The target was a heavy-metal-associated domain-containing protein from Pelotomaculum.

Target sequence: MDYLMHFKVEGLHDTDKVAMIKKELHTLQGVKDVQITGVDRVSITYDSTKVIPSQLTYLMRKLGVKTHSG

Starting nanobody, numbered sequentially rather than by an antibody scheme: QVQLVESGGGLVQTGGSLRLSCAASGRTSSIPAEGWFRQAPGKEREFVSSIEISDDVEFYANSVKGRFTISRDNAKNTVYLQMNSLKAEDTAVYYCAAARSDFHFHPVHDGADYWGQGTQVTVSS

Structure prediction before any mutation:
Amino acid sequence: MDYLMHFKVEGLHDTDKVAMIKKELHTLQGVKDVQITGVDRVSITYDSTKVIPSQLTYLMRKLGVKTHSG
Amino acid sequence: QVQLVESGGGLVQTGGSLRLSCAASGRTSSIPAEGWFRQAPGKEREFVSSIEISDDVEFYANSVKGRFTISRDNAKNTVYLQMNSLKAEDTAVYYCAAARSDFHFHPVHDGADYWGQGTQVTVSS
Repeated sequence: MDYLMHFKVEGLHDTDKVAMIKKELHTLQGVKDVQITGVDRVSITYDSTKVIPSQLTYLMRKLGVKTHSG
Repeated sequence: QVQLVESGGGLVQTGGSLRLSCAASGRTSSIPAEGWFRQAPGKEREFVSSIEISDDVEFYANSVKGRFTISRDNAKNTVYLQMNSLKAEDTAVYYCAAARSDFHFHPVHDGADYWGQGTQVTVSS
């Protein structure tokens, strides 16, 4: 079953950062599509039978991407 | 200890819009995620959308992608589901849910600790 995840991300004007985010996310089996859908949003379509949300969140944090501060 | 109260359901024609609200009260500071499930007659309850409170990470079932948007008002402890371009297959009772632990996409509703009473959404042609 495919699901959509939206991350709020700072610094998406930096094209090297965007390329790194896309490259690293596509290394995970189950990630089907990665789109930048605004100045501060990354949208990930994934197969929930192959990857779980915490893997995606963890990878985004390891890349130094600020997802949100609460 | 946590109460969830849904509102905003009703009757709408295909192509129409509705906005559901889920107001949380009680000991809400320990709730990391809130979301929406729905159940049509004779079908299993299915995940619709959720939001992680600390990260504002949004999740959607593929069936509602591009049509539904989840959001949160931190000051009011209220989560909203904006439903646009409604279709007959969206007809269901919609339930607000919350979890004490991380609440992620799930094809069944196991993992939520709190549930609202449900609000009926009916989409007619």

All structures and outcomes here were computed, not measured, and real binding may differ.

## Candidate 1

With V57→L/F105→Y, the nanobody was predicted to bind worse than the starting design, which remained the reference. In that design, V57 of CDR2 lay against target M5 and F7, and F105 of CDR3 against target Y3. The candidate could not be placed reliably, so neither replacement could be singled out.

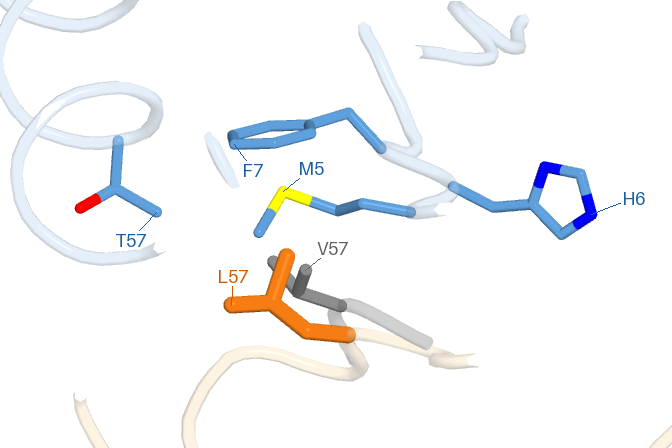
V57→L beside target M5, H6, F7 and T57, with the old side chain gray, the new one orange and target residues blue. Throughout, dashed lines are the polar contacts of just the one model drawn; some don't hold up in repeat predictions, and the text doesn't count them.

## Candidate 2

D55→E/F103→Y/H104→L/H106→P raised predicted affinity, and this candidate became the reference. In CDR3, P106 met target Y3, whereas H106 had no stable partner. L104 lost the histidine's contact with target P53, E55 in CDR2 lost the aspartate's faint contacts, and position 103 stayed unengaged. Proline against an aromatic ring offered a plausible gain, although its contribution was not isolated.

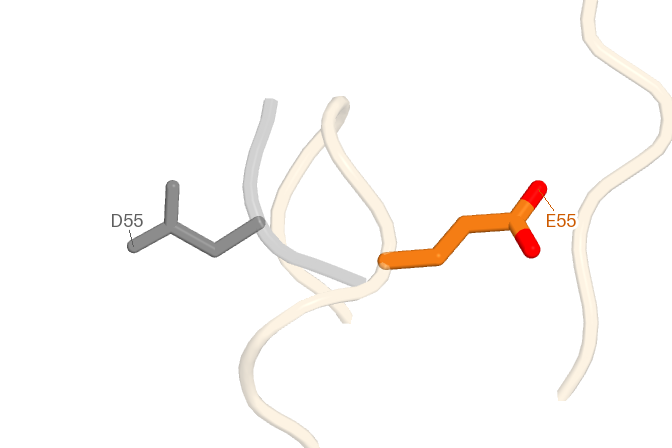
D55→E, with the old binder laid onto the new pose and no target residue close enough to draw.

## Candidate 3

Computed binding fell sharply with D56→Q/E58→H/F59→W/F105→Y, and the binding mode became uncertain. In the reference, D56 and E58 formed main-chain hydrogen bonds with target K8 and H6, pairing CDR2 with a target strand. F59 covered target M5 and P53, and F105 also touched that proline. Changing three CDR2 side chains may have disturbed the pairing.

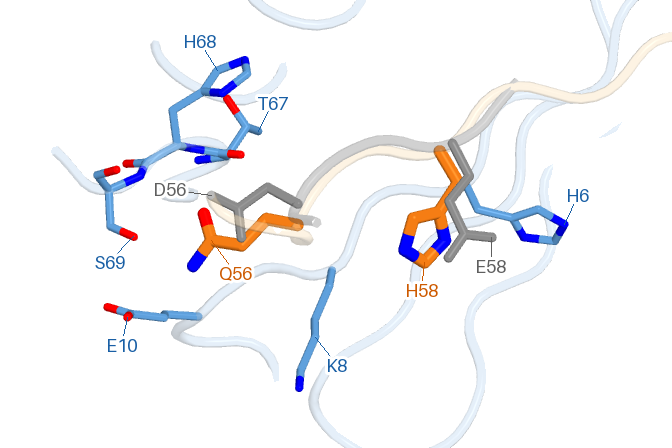
D56→Q/E58→H near target H6, K8, E10 and T67 to S69.

## Candidate 4

The predicted effect of S54→R/F59→L/F105→Y was negative. L59 and Y105 kept their predecessors' partners, while R54 only grazed target H68. Binder E58 gained a salt bridge to target R41, but framework K65 lost its hydrogen bond to target T45. Leucine may have covered target M5 and P53 less fully than phenylalanine.

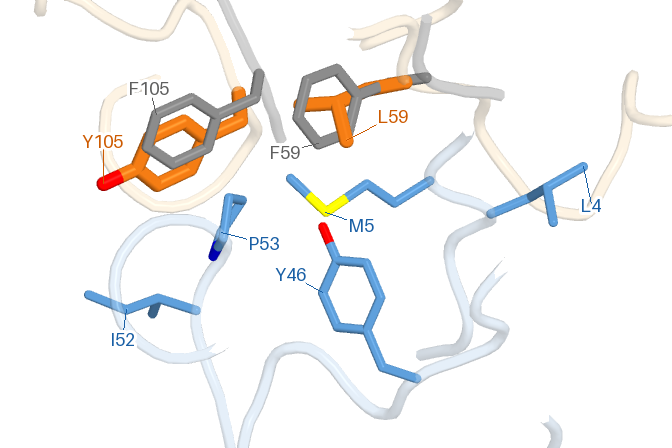
F59→L/F105→Y with target L4, M5, Y46, I52 and P53.

## Candidate 5

E55→L/V57→Q/F59→Y/P107→L was predicted to bind much worse, and no dependable arrangement emerged. E55 had lacked a lasting contact, and P107 had rested against target S48. The other two replacements put polar groups where V57 and F59 met target M5, F7 and P53, a likely cost on so nonpolar a surface.

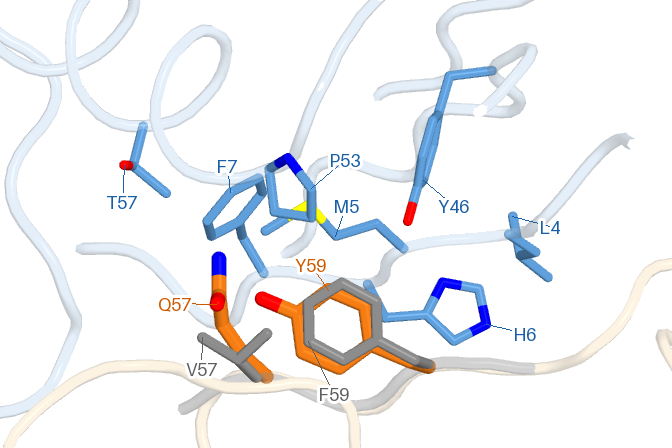
F59→Y/V57→Q laid onto the earlier pose, near target M5, F7, Y46 and P53.

## Candidate 6

Under S54→I/E55→I/D56→F/F105→N, the modelled interface deteriorated. I55 reached target T57, and F56 lay along target H68, S69 and G70, but the main-chain bond from position 56 to target K8 disappeared. I54 still brushed target S69, and N105 still met target P53. Added hydrophobic contact near the target's C-terminus apparently did not offset the other changes.

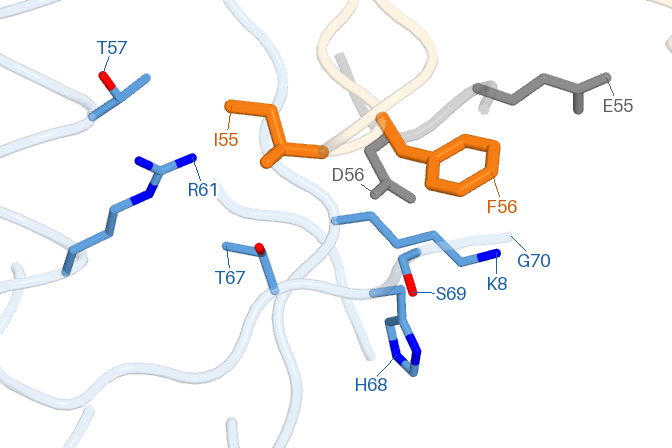
D56→F/E55→I with target K8, T57, R61 and T67 to G70.

## Candidate 7

Predicted affinity was far lower for S54→D/E55→I/F59→W, whose position on the target was unresolved. S54 and E55 had contributed little direct contact. As in candidate 3, tryptophan may have been too bulky for the space F59 occupied beside target M5 and P53.

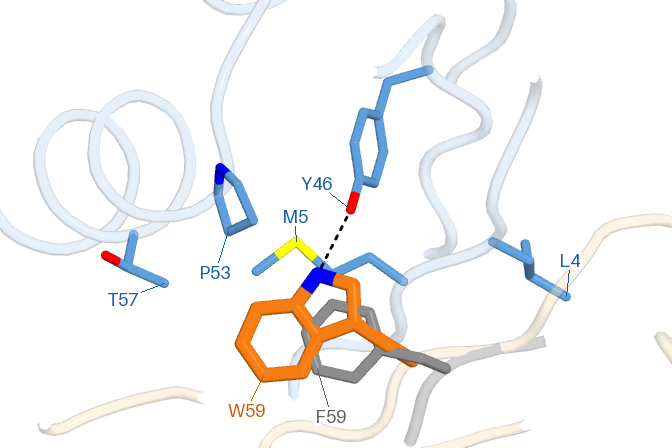
F59→W among target L4, M5, Y46, P53 and T57.

## Candidate 8

I53→L in CDR2 and S101→Y in CDR3, written together as I53→L/S101→Y, lowered computed binding. Neither position engaged the target consistently before or after, so the contacts did not explain the result.

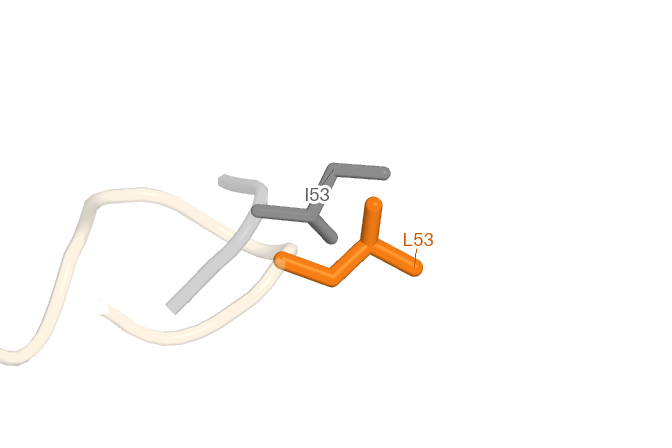
I53→L, with no target residue near enough to draw.

## Candidate 9

The modelled interface deteriorated severely with D56→Y/V57→F/F59→H/F105→Y, leaving no trustworthy pose. Large rings replaced D56, whose backbone had bonded to target K8, and the compact V57 beside target M5 and F7. Histidine made position 59 more polar, as did tyrosine at 105, both previously against target P53. Crowding and poorer hydrophobic contact were both possible causes.

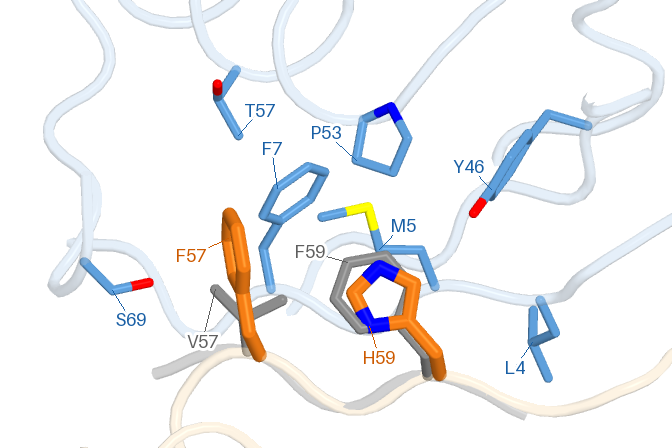
F59→H/V57→F near target M5, F7, Y46 and P53.

## Candidate 10

S54→A/E58→T/F105→L/P107→D had a strongly negative predicted effect, and the complex could not be modelled with confidence. The replacements affected the strand-pairing residue opposite target H6, the CDR3 contacts with target P53 and S48, and a marginal contact with target S69. Although V57 and F59 were intact, they were evidently not sufficient to hold the pose.

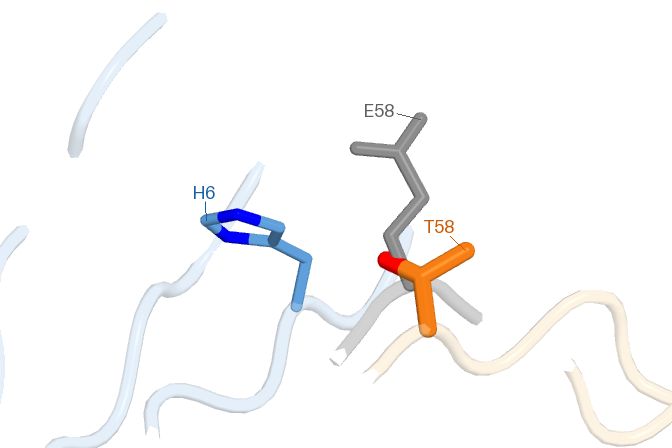
E58→T next to target H6.

## Candidate 11

Computed binding dropped steeply for S54→A/D56→G/P107→L/D110→E, again without a well-defined pose. S54 had been peripheral and D110 unengaged. Glycine at 56 may have loosened the backbone that bonded to target K8, while leucine removed the proline beside target S48.

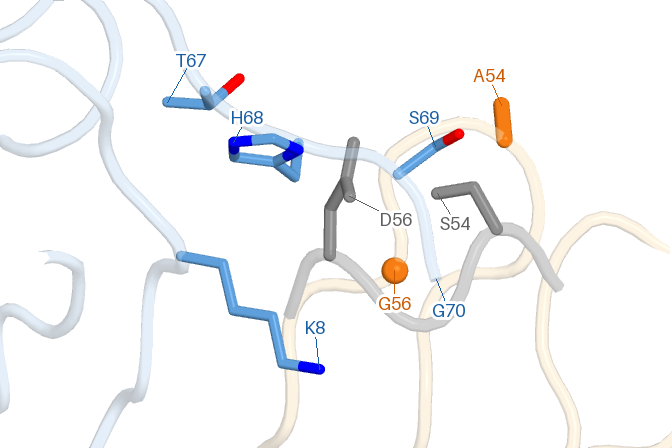
D56→G/S54→A near target K8 and T67 to G70.

## Candidate 12

E34→I/V57→I/V108→P was predicted to bind much better and became the reference. I57 kept the contacts with target M5 and F7, adding one carbon while preserving valine's β-branching, which suits an extended strand. I34 in CDR1 and P108 in CDR3, like their predecessors, made no persistent contact, so any effect was probably indirect.

Elsewhere, binder E55 gained a hydrogen bond to target T67, E58 settled against target H6, and P107 met target Y3. Binder Y60 lost contact with target H6, and F105 with target P53. The gain could not be assigned to any one replacement.

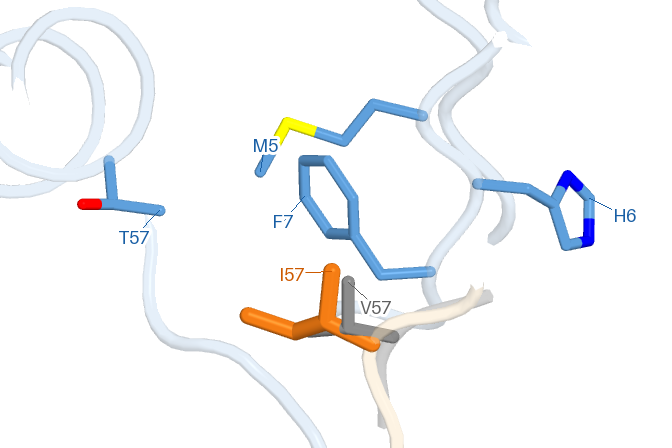
V57→I with target M5, H6, F7 and T57.

## Candidate 13

Predicted affinity was lower with S54→T/F59→L. T54 formed a hydrogen bond involving the backbone with target S69, which serine had only skimmed, and binder Y60 regained target H6. L59 kept target M5 but exchanged P53 for Y46, suggesting that leucine spanned the gap between the target's strand and helix less well than phenylalanine.

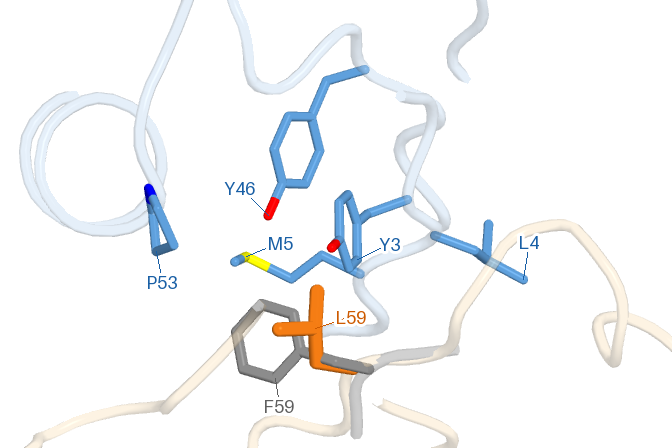
F59→L with target Y3, L4, M5, Y46 and P53.

## Candidate 14

With E55→R/F59→L, computed binding went down markedly. L59 and Y60 shifted as in candidate 13. R55 lost the glutamate's hydrogen bond to target T67 and made only glancing contact with target T57 and H68. Since both candidates carried F59→L, the larger decline suggested that E55→R was more costly than S54→T.

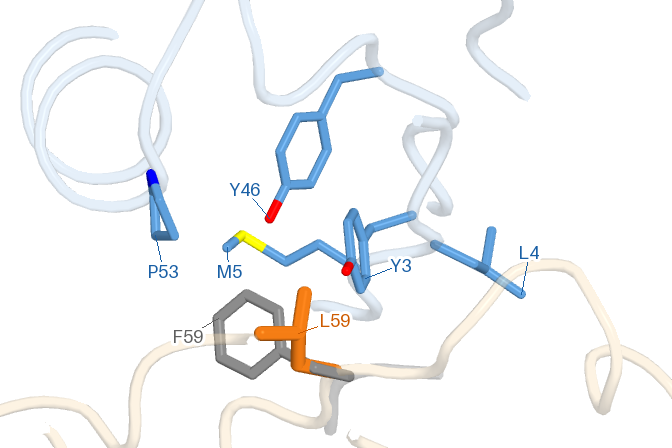
F59→L surrounded by target Y3 to M5, Y46 and P53.

## Candidate 15

The modelled interface improved with F105→G/P107→L, making this the reference. F105 no longer had a steady partner, and G105 only just reached target P53. L107 gave up the proline's contact with target Y3. The contacts did not account for the gain, though removing an idle ring and freeing the backbone may have let CDR3 settle differently.

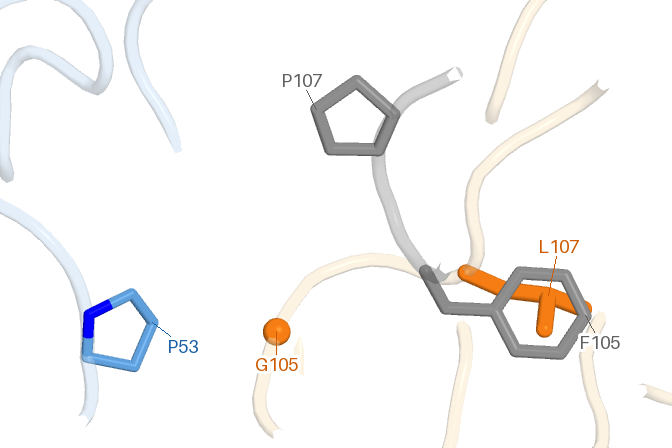
P107→L/F105→G near target P53, with the old binder laid onto the new pose.

## Candidate 16

I57→L/E58→Y/F59→N/L104→E gave far lower predicted affinity and no credible placement. The three CDR2 residues had lined target M5, H6 and F7. In this reference, L104 had joined F59 against target P53, so asparagine and glutamate replaced two hydrophobic partners of that proline with polar ones, probably a poor match.

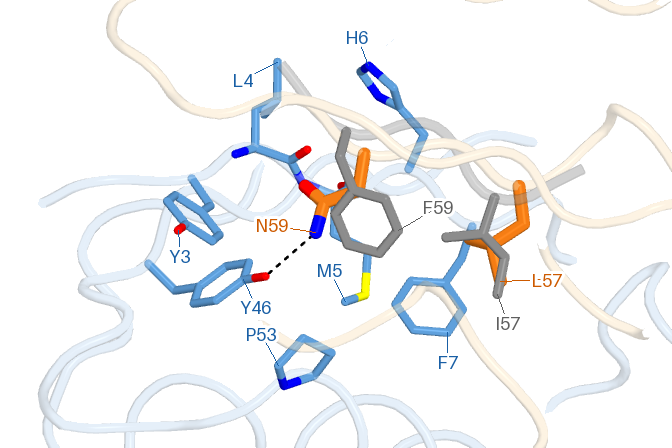
F59→N/I57→L near target Y3 to F7, Y46 and P53.

## Candidate 17

The predicted effect of S54→L/E58→M/F59→Q/L104→M was strongly negative. Q59 still met target M5 and P53 and added a hydrogen bond to target Y46, while L54 gained a backbone bond with target H68. M58 kept its main-chain bond to target H6 but lost the side-chain packing, M104 left target P53, and binder K65 lost its bond to target T45. The new hydrogen bonds, and added contacts from binder E55, Y60 and A61, apparently could not compensate.

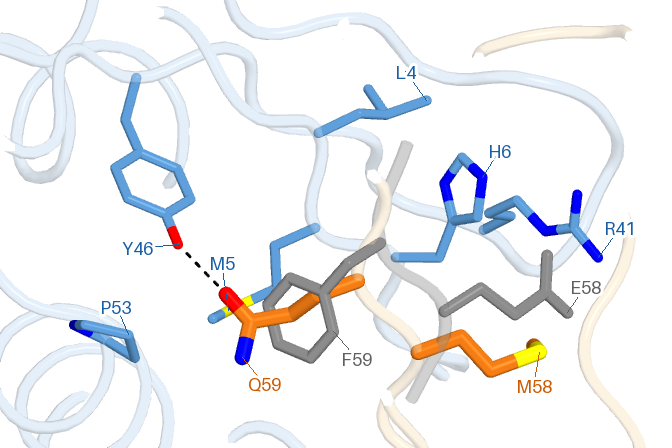
F59→Q/E58→M with target M5, H6, R41, Y46 and P53.

## Candidate 18

I57→L/F59→Y/L104→P/P106→R was predicted to bind far worse. L57 and Y59 retained the same partners, and P104 extended from target P53 to S54 and T57. R106 lost target Y3, which binder P108 now touched. Binder H109 bonded to target Y46 and Y60 regained target H6, but K65 again lost its bond to target T45. Poorer fit at 57 and 59, or a rearranged CDR3, may have outweighed the added contacts.

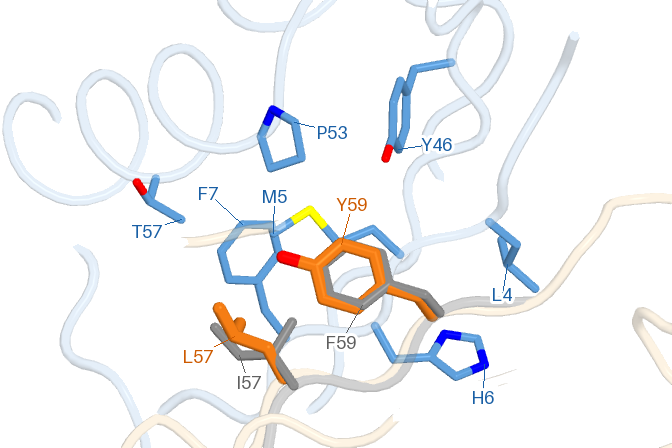
F59→Y/I57→L with target L4 to F7, Y46, P53 and T57.

## Final design

Candidate 15 was the best overall, with a confidently modelled interface and much higher predicted affinity than the start. It carried D55→E/F103→Y/H104→L/H106→P, E34→I/V57→I/V108→P and F105→G/P107→L.

Final sequence: QVQLVESGGGLVQTGGSLRLSCAASGRTSSIPAIGWFRQAPGKEREFVSSIEISEDIEFYANSVKGRFTISRDNAKNTVYLQMNSLKAEDTAVYYCAAARSDYLGPLPHDGADYWGQGTQVTVSS

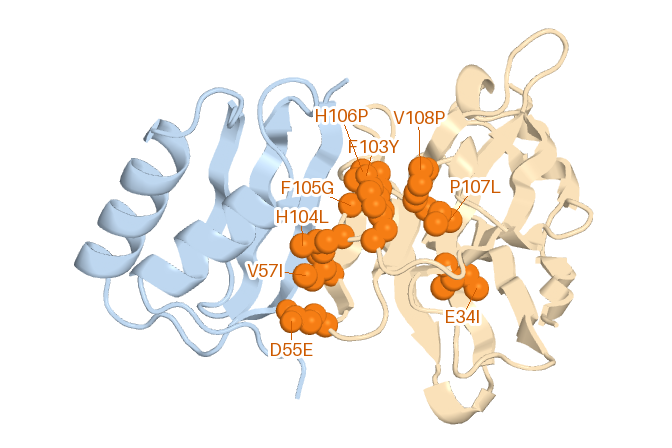
The final complex, with the target pale blue, the binder pale orange and side chains that differ from the start as orange spheres.

The predictions favored a binder that paired with the target's N-terminal strand, through main-chain bonds from E58, Y60 and N62 to target H6, L4 and D2. Framework F47 lay against target Y3, and framework K65 touched target L4 and bonded to target T45. These framework residues were never varied.

The favored side chains were a β-branched hydrophobe at 57, isoleucine in the best design, against target M5 and F7, and phenylalanine at 59 across target M5 and P53. Glutamates at 55 and 58 met target T67 and H6, respectively. In CDR3, nonpolar L104 and P106 covered target P53 and Y3, and position 105 did not need a ring.

Because replacements always came in groups, these preferences remained inferences. Every candidate that altered binder S54, D56, E58 or F59 was predicted to bind worse, as was each with leucine, glutamine or phenylalanine at 57. The predictions argued against polar or oversized groups over target M5, F7 and P53, and against trading the central fit for extra peripheral contacts.